# Refining a nanobody against bacterial dihydrofolate reductase

The target was a bacterial dihydrofolate reductase, the enzyme that reduces dihydrofolate to tetrahydrofolate. The site spanned several strands and their neighboring loops, where hydrophobic side chains lay among charged ones.

Target sequence: MIISFVVAMDDHRLIGANCRLPWHLSADLKYFRRLTMGKPILMGRGTHESIGRPLPGRHNIVVTHNPHYEAPGCTVVPTVEAGLQAAGEAEEVMVIGGAALYQQLLPQAHRIYLTLIWGTFRGDTWFPDFDPADWTEVWREDHGPDSQNPYPYSFIRLERAIGKKQGGTGPPC

Starting nanobody: QVQLVESGGGLVQAEGSLRLSCLVSGDVSSLRQVGWYRQAPGKQREFVARIFWDGSTDYADSVRGRFTISKDNSKKTLYLQMGSLQPEDTAVYYCRLMDWYSYWGQGTQVTVSS

Modelled complex:
């Protein structure tokens, strides 16, 4: 099962402000829907509450330590591991935030579907730091601003890099 | 490993000019967005200028009309032409490679005397 992140951030890795996105970017909302449709989506409680309803056409999985949390239309699980299990036989699970979930899953993540908003915003929540040597850009689409997207932005797909082969391993058999 | 090295800083009289350079070296996947930031004593680092993949530019209001950013993709070099310098422009100037991961230079001191 491929673990993929879907994340939008500014030029300083900001992903949120007061449990909301600090920008409005129609193209990102459309791209998000296209990426996630028909797939399990894994989110923390804060992200679920920010969205305010289960997203249609997708298996909504909410991770929370609160055993009494109710999210009608969603699968509620107590741990990230249980969330991955709840995705079942899916080929790809889409992790949609927030920061704590990204941090926990980053060592296991295979892909990042990244939206970069080229601007600096104020906020309180950042995407976790990561080693750029672990990741390879495999696709990119750059956009200038327009009437519905008032900032320049880029869609970027990162895939976990194939580990560098260590020198000194001769050909085995 | 990506390295950014600034040069061209120094002491200059008010109303003078300086040209900063930033050489980008190492294994980079893209040089699509690069920029300049500065930090004056006792202040937070602030945006100065950037240049995008299509050549379009963006400037802080405090430097618009006085500073010009440019790049040479073949030399992997970013430039900042600074004109009409004032004592308030005194700062350490940093270049930045801005992409899905950001790299910073070490900074170069610019001091504008009255």
């Amino acid at each position: 099962m491929i673990i993929s992140f879907v994340v939008a951030m500014d030029d300083h890795r900001l992903i949120g402000a007061n449990c909301r996105l600090p920008w409005h970017l129609s193209a990102d909302l459309k791209y998000f829907r296209r990426l996630t449709m028909g797939k399990p989506i894994l989110m923390g409680r804060g992200t679920h509450e920010s969205i305010g309803r289960p997203l249609p056409g997708r298996h909504n999985i909410v991770v929370t330590h609160n055993p009494h949390y109710e999210a009608p239309g969603c699968t509620v699980v107590p741990t990230v591991e249980a969330g991955l299990q709840a995705a079942g036989e899916a080929e790809e699970v889409m992790v949609i935030g927030g920061a704590a979930l990204y941090q926990q899953l980053l060592p296991q993540a295979h892909r990042i579907y990244l939206t970069l908003i080229w601007g600096t915003f104020r906020g309180d929540t950042w995407f976790p730091d990561f080693d750029p040597a672990d990741w390879t850009e495999v696709w990119r689409e750059d956009h200038g601003p327009d009437s519905q997207n008032p900032y320049p932005y880029s869609f970027i797909r990162l895939e976990r890099a194939i580990g560098k082969k260590q020198g000194g391993t001769g050909p085995p058999c | 490993q990506v390295q950014l090295v600034e040069s061209g800083g120094g002491l200059v009289q008010a109303e003078g000019s300086l040209r900063l350079s930033c050489l980008v070296s190492g294994d980079v996947s893209s040089l699509r967005q690069v920029g300049w930031y500065r930090q004056a004593p006792g202040k937070q680092r602030e945006f100065v200028a950037r240049i995008f993949w299509d050549g379009s530019t963006d400037y802080a209001d405090s430097v618009r009309g006085r500073f010009t950013i440019s790049k040479d993709n073949s030399k992997k070099t970013l430039y900042l032409q600074m004109g009409s310098l004032q004592p308030e422009d005194t700062a350490v100037y940093y270049c930045r490679l801005m992409d899905w991961y950001s790299y910073w230079g070490q900074g170069t001191q610019v001091t504008v005397s009255s």

All structures and binding changes here were computed, not measured. Each mutant was compared with its parent, the best design up to that point. Numbering runs sequentially along each chain rather than following an antibody scheme.

## S29R and F52I

The S29R/F52I mutant was predicted to come out level with the parent. Binder position 29, in CDR1, made no steady contact as either serine or arginine. In CDR2, Phe52 had rested against target Trp118 and Pro152, whereas isoleucine reached only Pro152. Binder Trp53 also left Trp118 while Met98 settled against it, perhaps compensating.

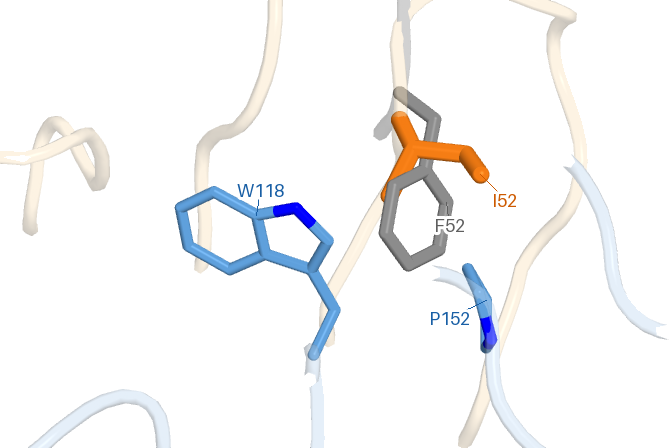
F52I beside target Trp118 and Pro152, with the old side chain in gray, the new in orange and target residues in blue. These views use one predicted model apiece and draw its polar contacts as dashes; some don't hold up in repeat predictions, and the text doesn't count them.

## F52S

For F52S, the modelled interface bound about as well as before. Serine gave up the packing on target Trp118 and Pro152, and binder Arg50 lost its salt bridge to target Asp11. A new contact between binder Trp53 and target Gly144 may have offset these losses.

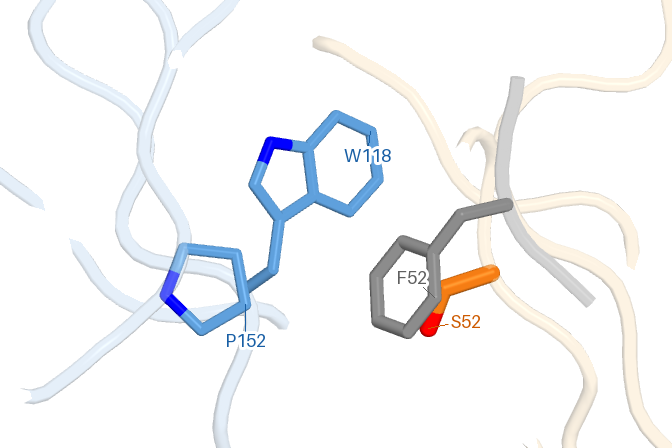
F52S near target Trp118 and Pro152.

## R50Y and M98N

This mutant showed essentially unchanged predicted binding. Tyrosine at CDR2 position 50 dropped the salt bridge to target Asp11 and only grazed His12. In CDR3, Met98 had brushed target Trp118, while asparagine hydrogen-bonded to the Asp11 backbone, so one polar contact may have replaced another.

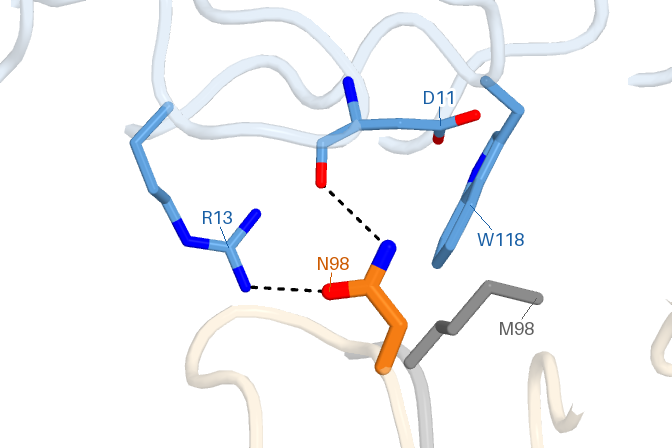
M98N with target Asp11, Arg13 and Trp118.

## R32H and Y101M

R32H with Y101M was expected to fall behind the parent. In CDR1, histidine still lay against target Arg140 but lacked arginine's salt bridge to Asp142. In CDR3, methionine kept tyrosine's packing on target Phe130 and Pro132 and added Arg13. The missing bridge is a plausible cause, though neither substitution was tested alone.

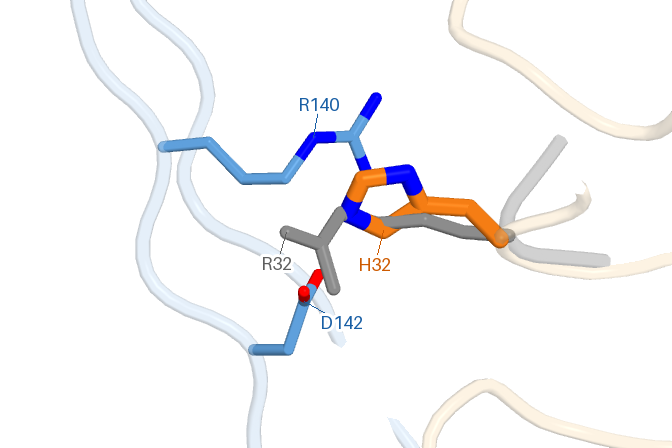
R32H beside target Arg140 and Asp142.

## D99T

With D99T, the interface was predicted to bind better. Asp99, in CDR3, had formed a salt bridge with target Arg140 but also sat near the negatively charged Glu137. Neutral threonine hydrogen-bonded to Arg140 through its own backbone, and relief of charge repulsion may explain the gain.

Nearby, binder Met98 settled onto target Leu116 and Trp118, binder Trp100 traded its hydrogen bond to Glu137 for packing, and binder Tyr101 left target Phe130. This mutant replaced the starting design as the parent.

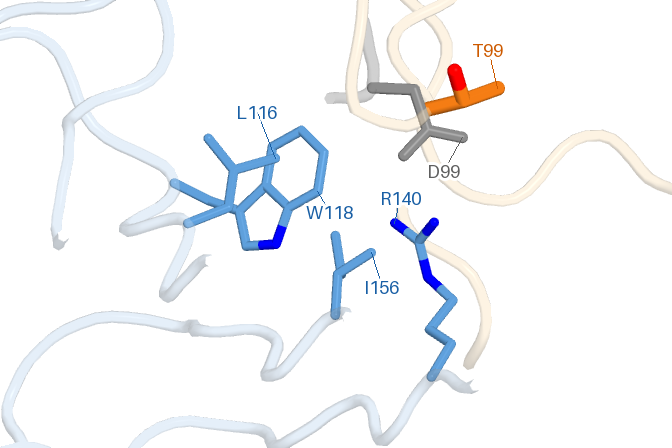
D99T among target Leu116, Trp118, Arg140 and Ile156.

## T99W

T99W showed poorer computed binding. Tryptophan exchanged the hydrogen bond to target Arg140 for one to Glu137. Binder Tyr101 regained target Phe130, but binder Met98 lost target Leu116, suggesting that the bulky ring disturbed the loop's fit. Thr99 stayed.

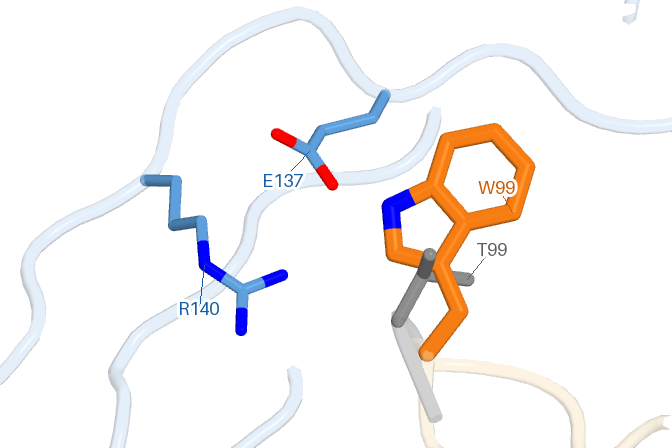
T99W near target Glu137 and Arg140.

## F52Y

F52Y was predicted to trail the parent. Tyrosine lay against target Trp118 and Pro152 just as phenylalanine had, so the contacts did not explain the cost of the added hydroxyl.

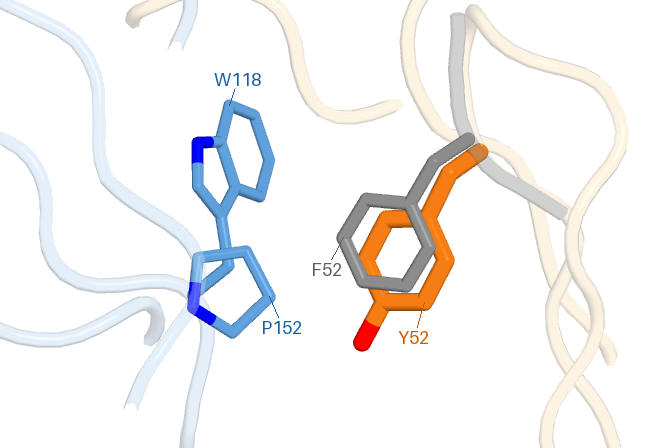
F52Y beside target Trp118 and Pro152.

## Q33V

For Q33V, the modelled interface bound better. Both side chains at this CDR1 position touched target Trp118, so no new contact accounted for the gain. A compact, nonpolar valine may suit the aromatic surface better than a flexible, polar glutamine. Val33 was carried forward alongside Thr99.

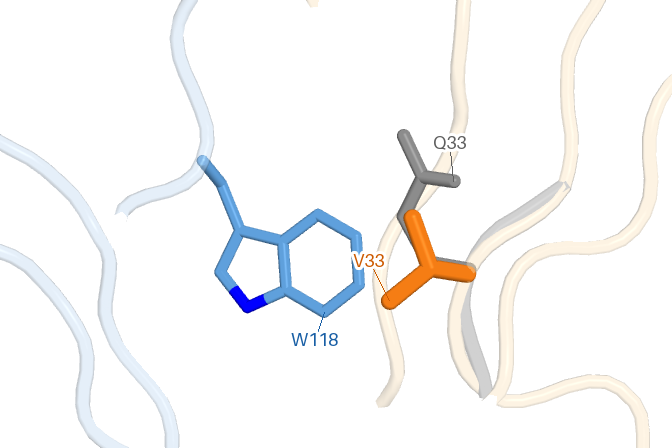
Q33V against target Trp118.

## R50W and F52A

This pair showed much poorer predicted binding. It removed both the charge that paired with target Asp11 and the ring that met Trp118 and Pro152. The nanobody could not be placed reliably, leaving its new contacts unknown.

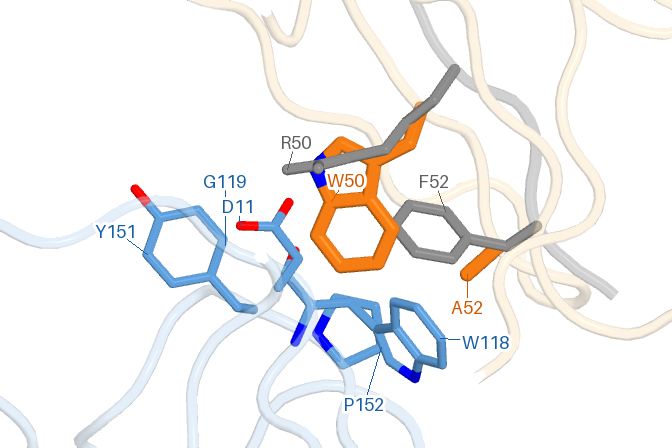
R50W and F52A with target Asp11, Trp118 and Pro152.

## F52D and R96T

F52D with R96T was expected to land far behind the parent. Asp52 brought a charge to a nonpolar patch, losing target Trp118 and scarcely reaching Pro152. In CDR3, the short Thr96 lost arginine's hydrogen bond to the target's Asp11 backbone.

Binder Tyr37 and Arg50 found new contacts, but Met98 lost target Leu116 and Thr99 lost target Arg140. Either substitution could have driven that rearrangement.

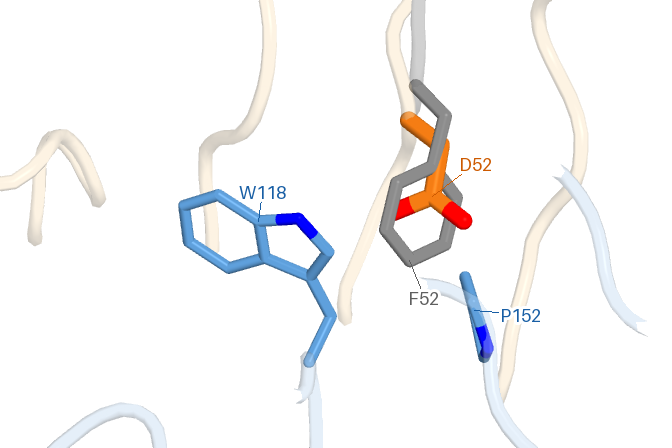
F52D near target Trp118 and Pro152.

## R50E

With R50E, the interface was computed to bind far worse. The salt bridge to target Asp11 became a meeting of negative charges. Earlier mutants had lost that bridge with little effect, so repulsion probably mattered more than the missing attraction.

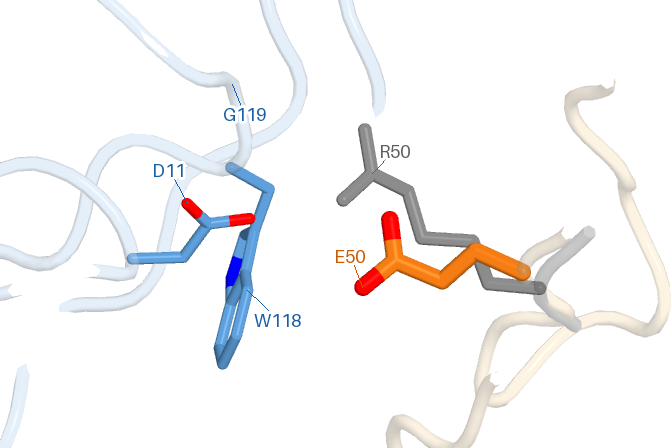
R50E with target Asp11, Trp118 and Gly119.

## M98W and W100F

The M98W/W100F mutant showed better predicted binding. Like methionine, Trp98 packed against target Asp11 and Trp118, but it gave up Leu116 and hydrogen-bonded to the Asp11 backbone. Phe100 occupied the same largely hydrophobic patch as Trp100 had: target Phe130, Pro132, Trp135, Glu137, Ile156 and Leu158.

Binder Arg96 gained packing and a hydrogen bond with target His12, and binder Tyr101 bonded to target Asp129, although Thr99 lost its bond to target Arg140. The substitutions may together have seated CDR3 more snugly, and both entered the parent.

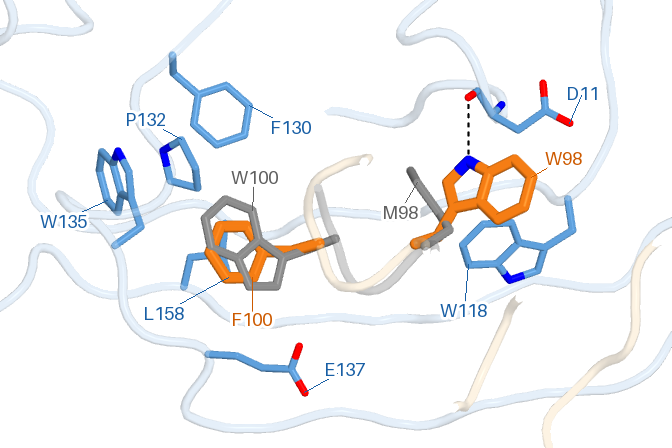
M98W and W100F among target Asp11, Trp118, Phe130, Pro132 and Trp135.

## R32E and Y101K

This mutant was predicted to fall far behind its parent. Glu32 put a negative charge beside target Asp142, arginine's former salt-bridge partner. Lys101 retained target Pro132 but lost tyrosine's packing on Phe130 and its hydrogen bonds to Asp129 and the Phe130 backbone. Binder Arg96 and Trp98 also lost hydrogen bonds, so the cost may have been spread widely.

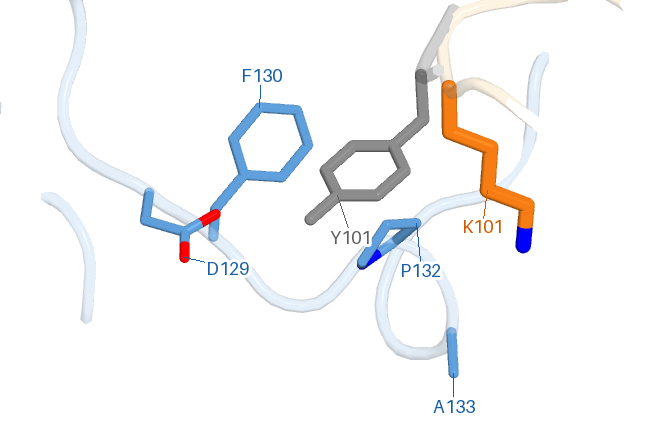
Y101K near target Asp129, Phe130 and Pro132.

## V33I and F100L

For V33I with F100L, modelled binding was far worse. Ile33 met target Trp118 as valine had. Leu100 kept target Phe130 and Leu158 and reached Leu116, but lost Pro132, Trp135, Glu137 and Ile156, while binder Arg96 let go of target His12. Leucine probably covered the patch less well than a ring, though Ile33 may have contributed.

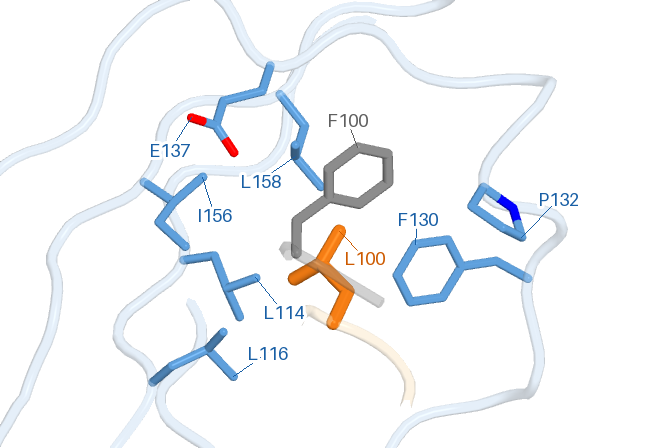
F100L among target Leu116, Phe130, Pro132, Ile156 and Leu158.

## W53N

W53N showed much weaker predicted binding. In CDR2, Trp53 had spread across target Trp118, Asp142, His143 and Pro152, whereas asparagine only skimmed Asp142. New contacts from binder Arg32 and Thr99 to target Arg140 apparently could not replace that broad surface.

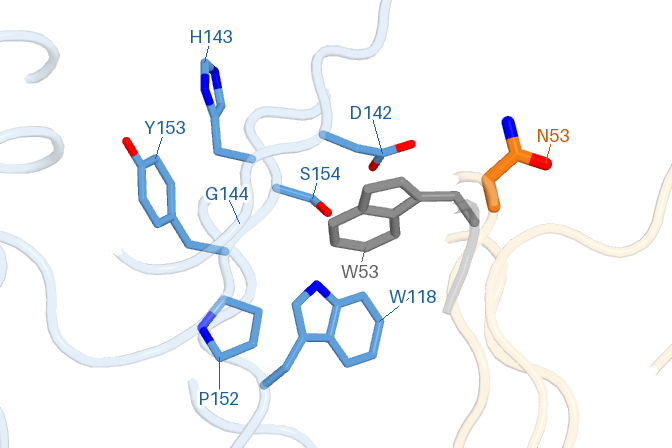
W53N with target Trp118, Asp142, His143 and Pro152.

## R32Y and Y101I

R32Y with Y101I was expected to trail the parent by a wide margin. Tyr32 leaned on target Arg140 without arginine's bridge to Asp142. Ile101 preserved the packing on target Phe130 and Pro132 but lost tyrosine's hydrogen bonds. Packing alone seemed insufficient for this pair of positions.

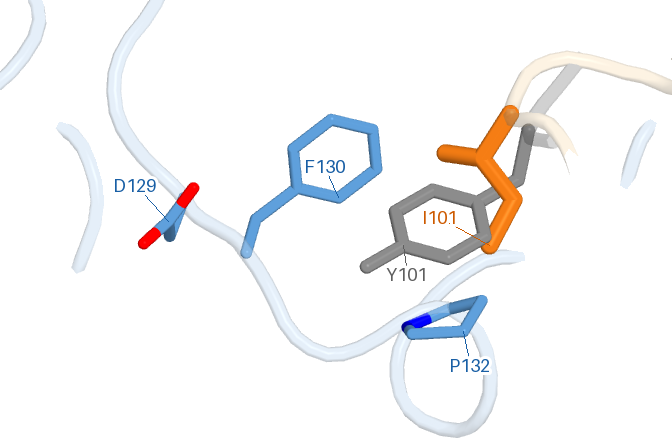
Y101I beside target Asp129, Phe130 and Pro132.

## V33L and Y101K

With V33L and Y101K, the interface was predicted to bind far worse. Leu33 maintained the contact with target Trp118, while Lys101 again held only Pro132, and binder Arg96 lost its hold on target Asp11 and His12. Both mutants carrying Lys101 suffered heavily, which implicates lysine without isolating it.

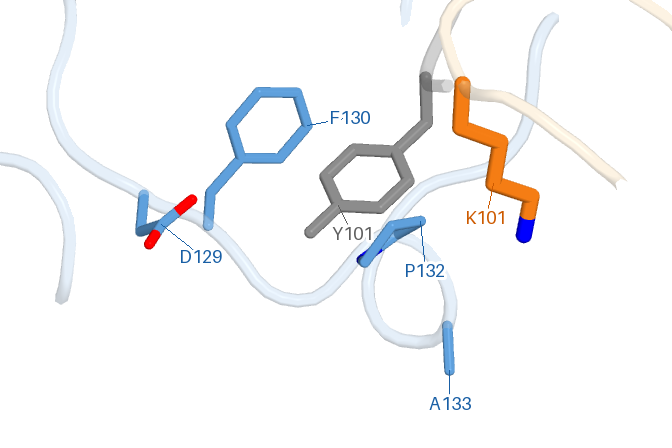
Y101K with target Asp129, Phe130, Pro132 and Ala133.

## F52K

F52K showed poorer computed binding. Lysine kept target Pro152 but lost Trp118. Isoleucine and serine had lost that contact without a net penalty in the starting design, so the added charge or the changed parent may explain the difference.

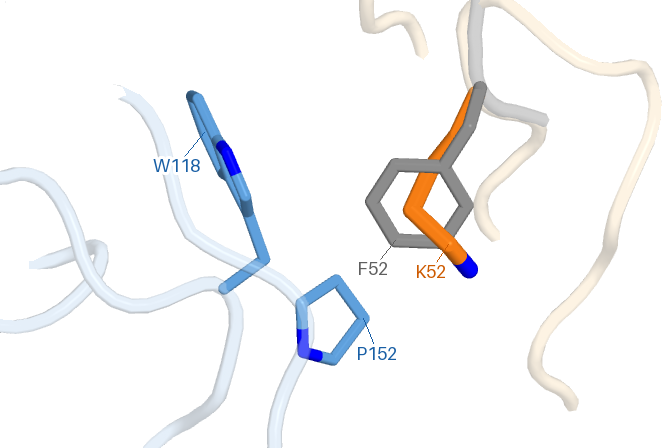
F52K near target Trp118 and Pro152.

## Q33V, D99T, M98W and W100F together

The best design carried these four substitutions. It was predicted to bind far better than the starting nanobody, and its interface was modelled with confidence.

Final nanobody: QVQLVESGGGLVQAEGSLRLSCLVSGDVSSLRVVGWYRQAPGKQREFVARIFWDGSTDYADSVRGRFTISKDNSKKTLYLQMGSLQPEDTAVYYCRLWTFYSYWGQGTQVTVSS

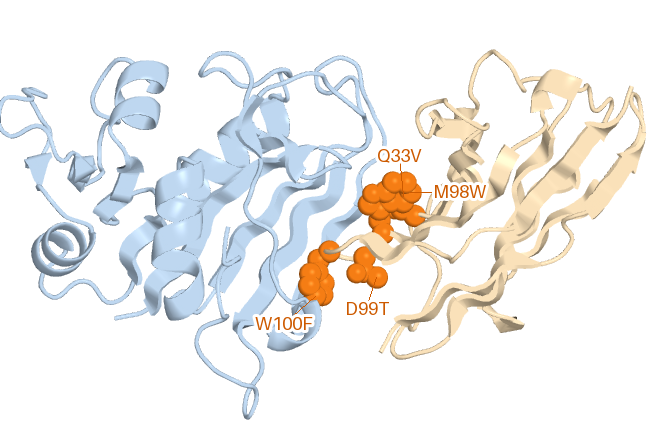
The final complex, with the target in pale blue, the binder in pale orange and side chains that differ from the start as orange spheres.

## What this target wants from a binder

The predictions favored nonpolar packing on two patches. Around target Trp118, that meant a broad tryptophan at binder position 53 and a compact valine at 33. Phenylalanine suited position 52, where isoleucine and serine were tolerated early on but tyrosine and lysine later cost predicted binding.

Around target Phe130 and Pro132, the favored designs had an aromatic ring at binder position 100 and a tyrosine at 101, which could both pack and hydrogen-bond. Phe100 was favored in combination with Trp98. Between them, small, neutral threonine did better than aspartate or tryptophan.

Binder arginines served the polar edges: Arg32 met target Asp142, Arg50 met target Asp11, and Arg96 met target His12 and the Asp11 backbone. The predictions argued most directly against an acidic residue facing Asp11 and against trading Trp53 for a small polar side chain. Paired substitutions also cautioned against replacing Arg32 or removing the rings at binder positions 100 and 101.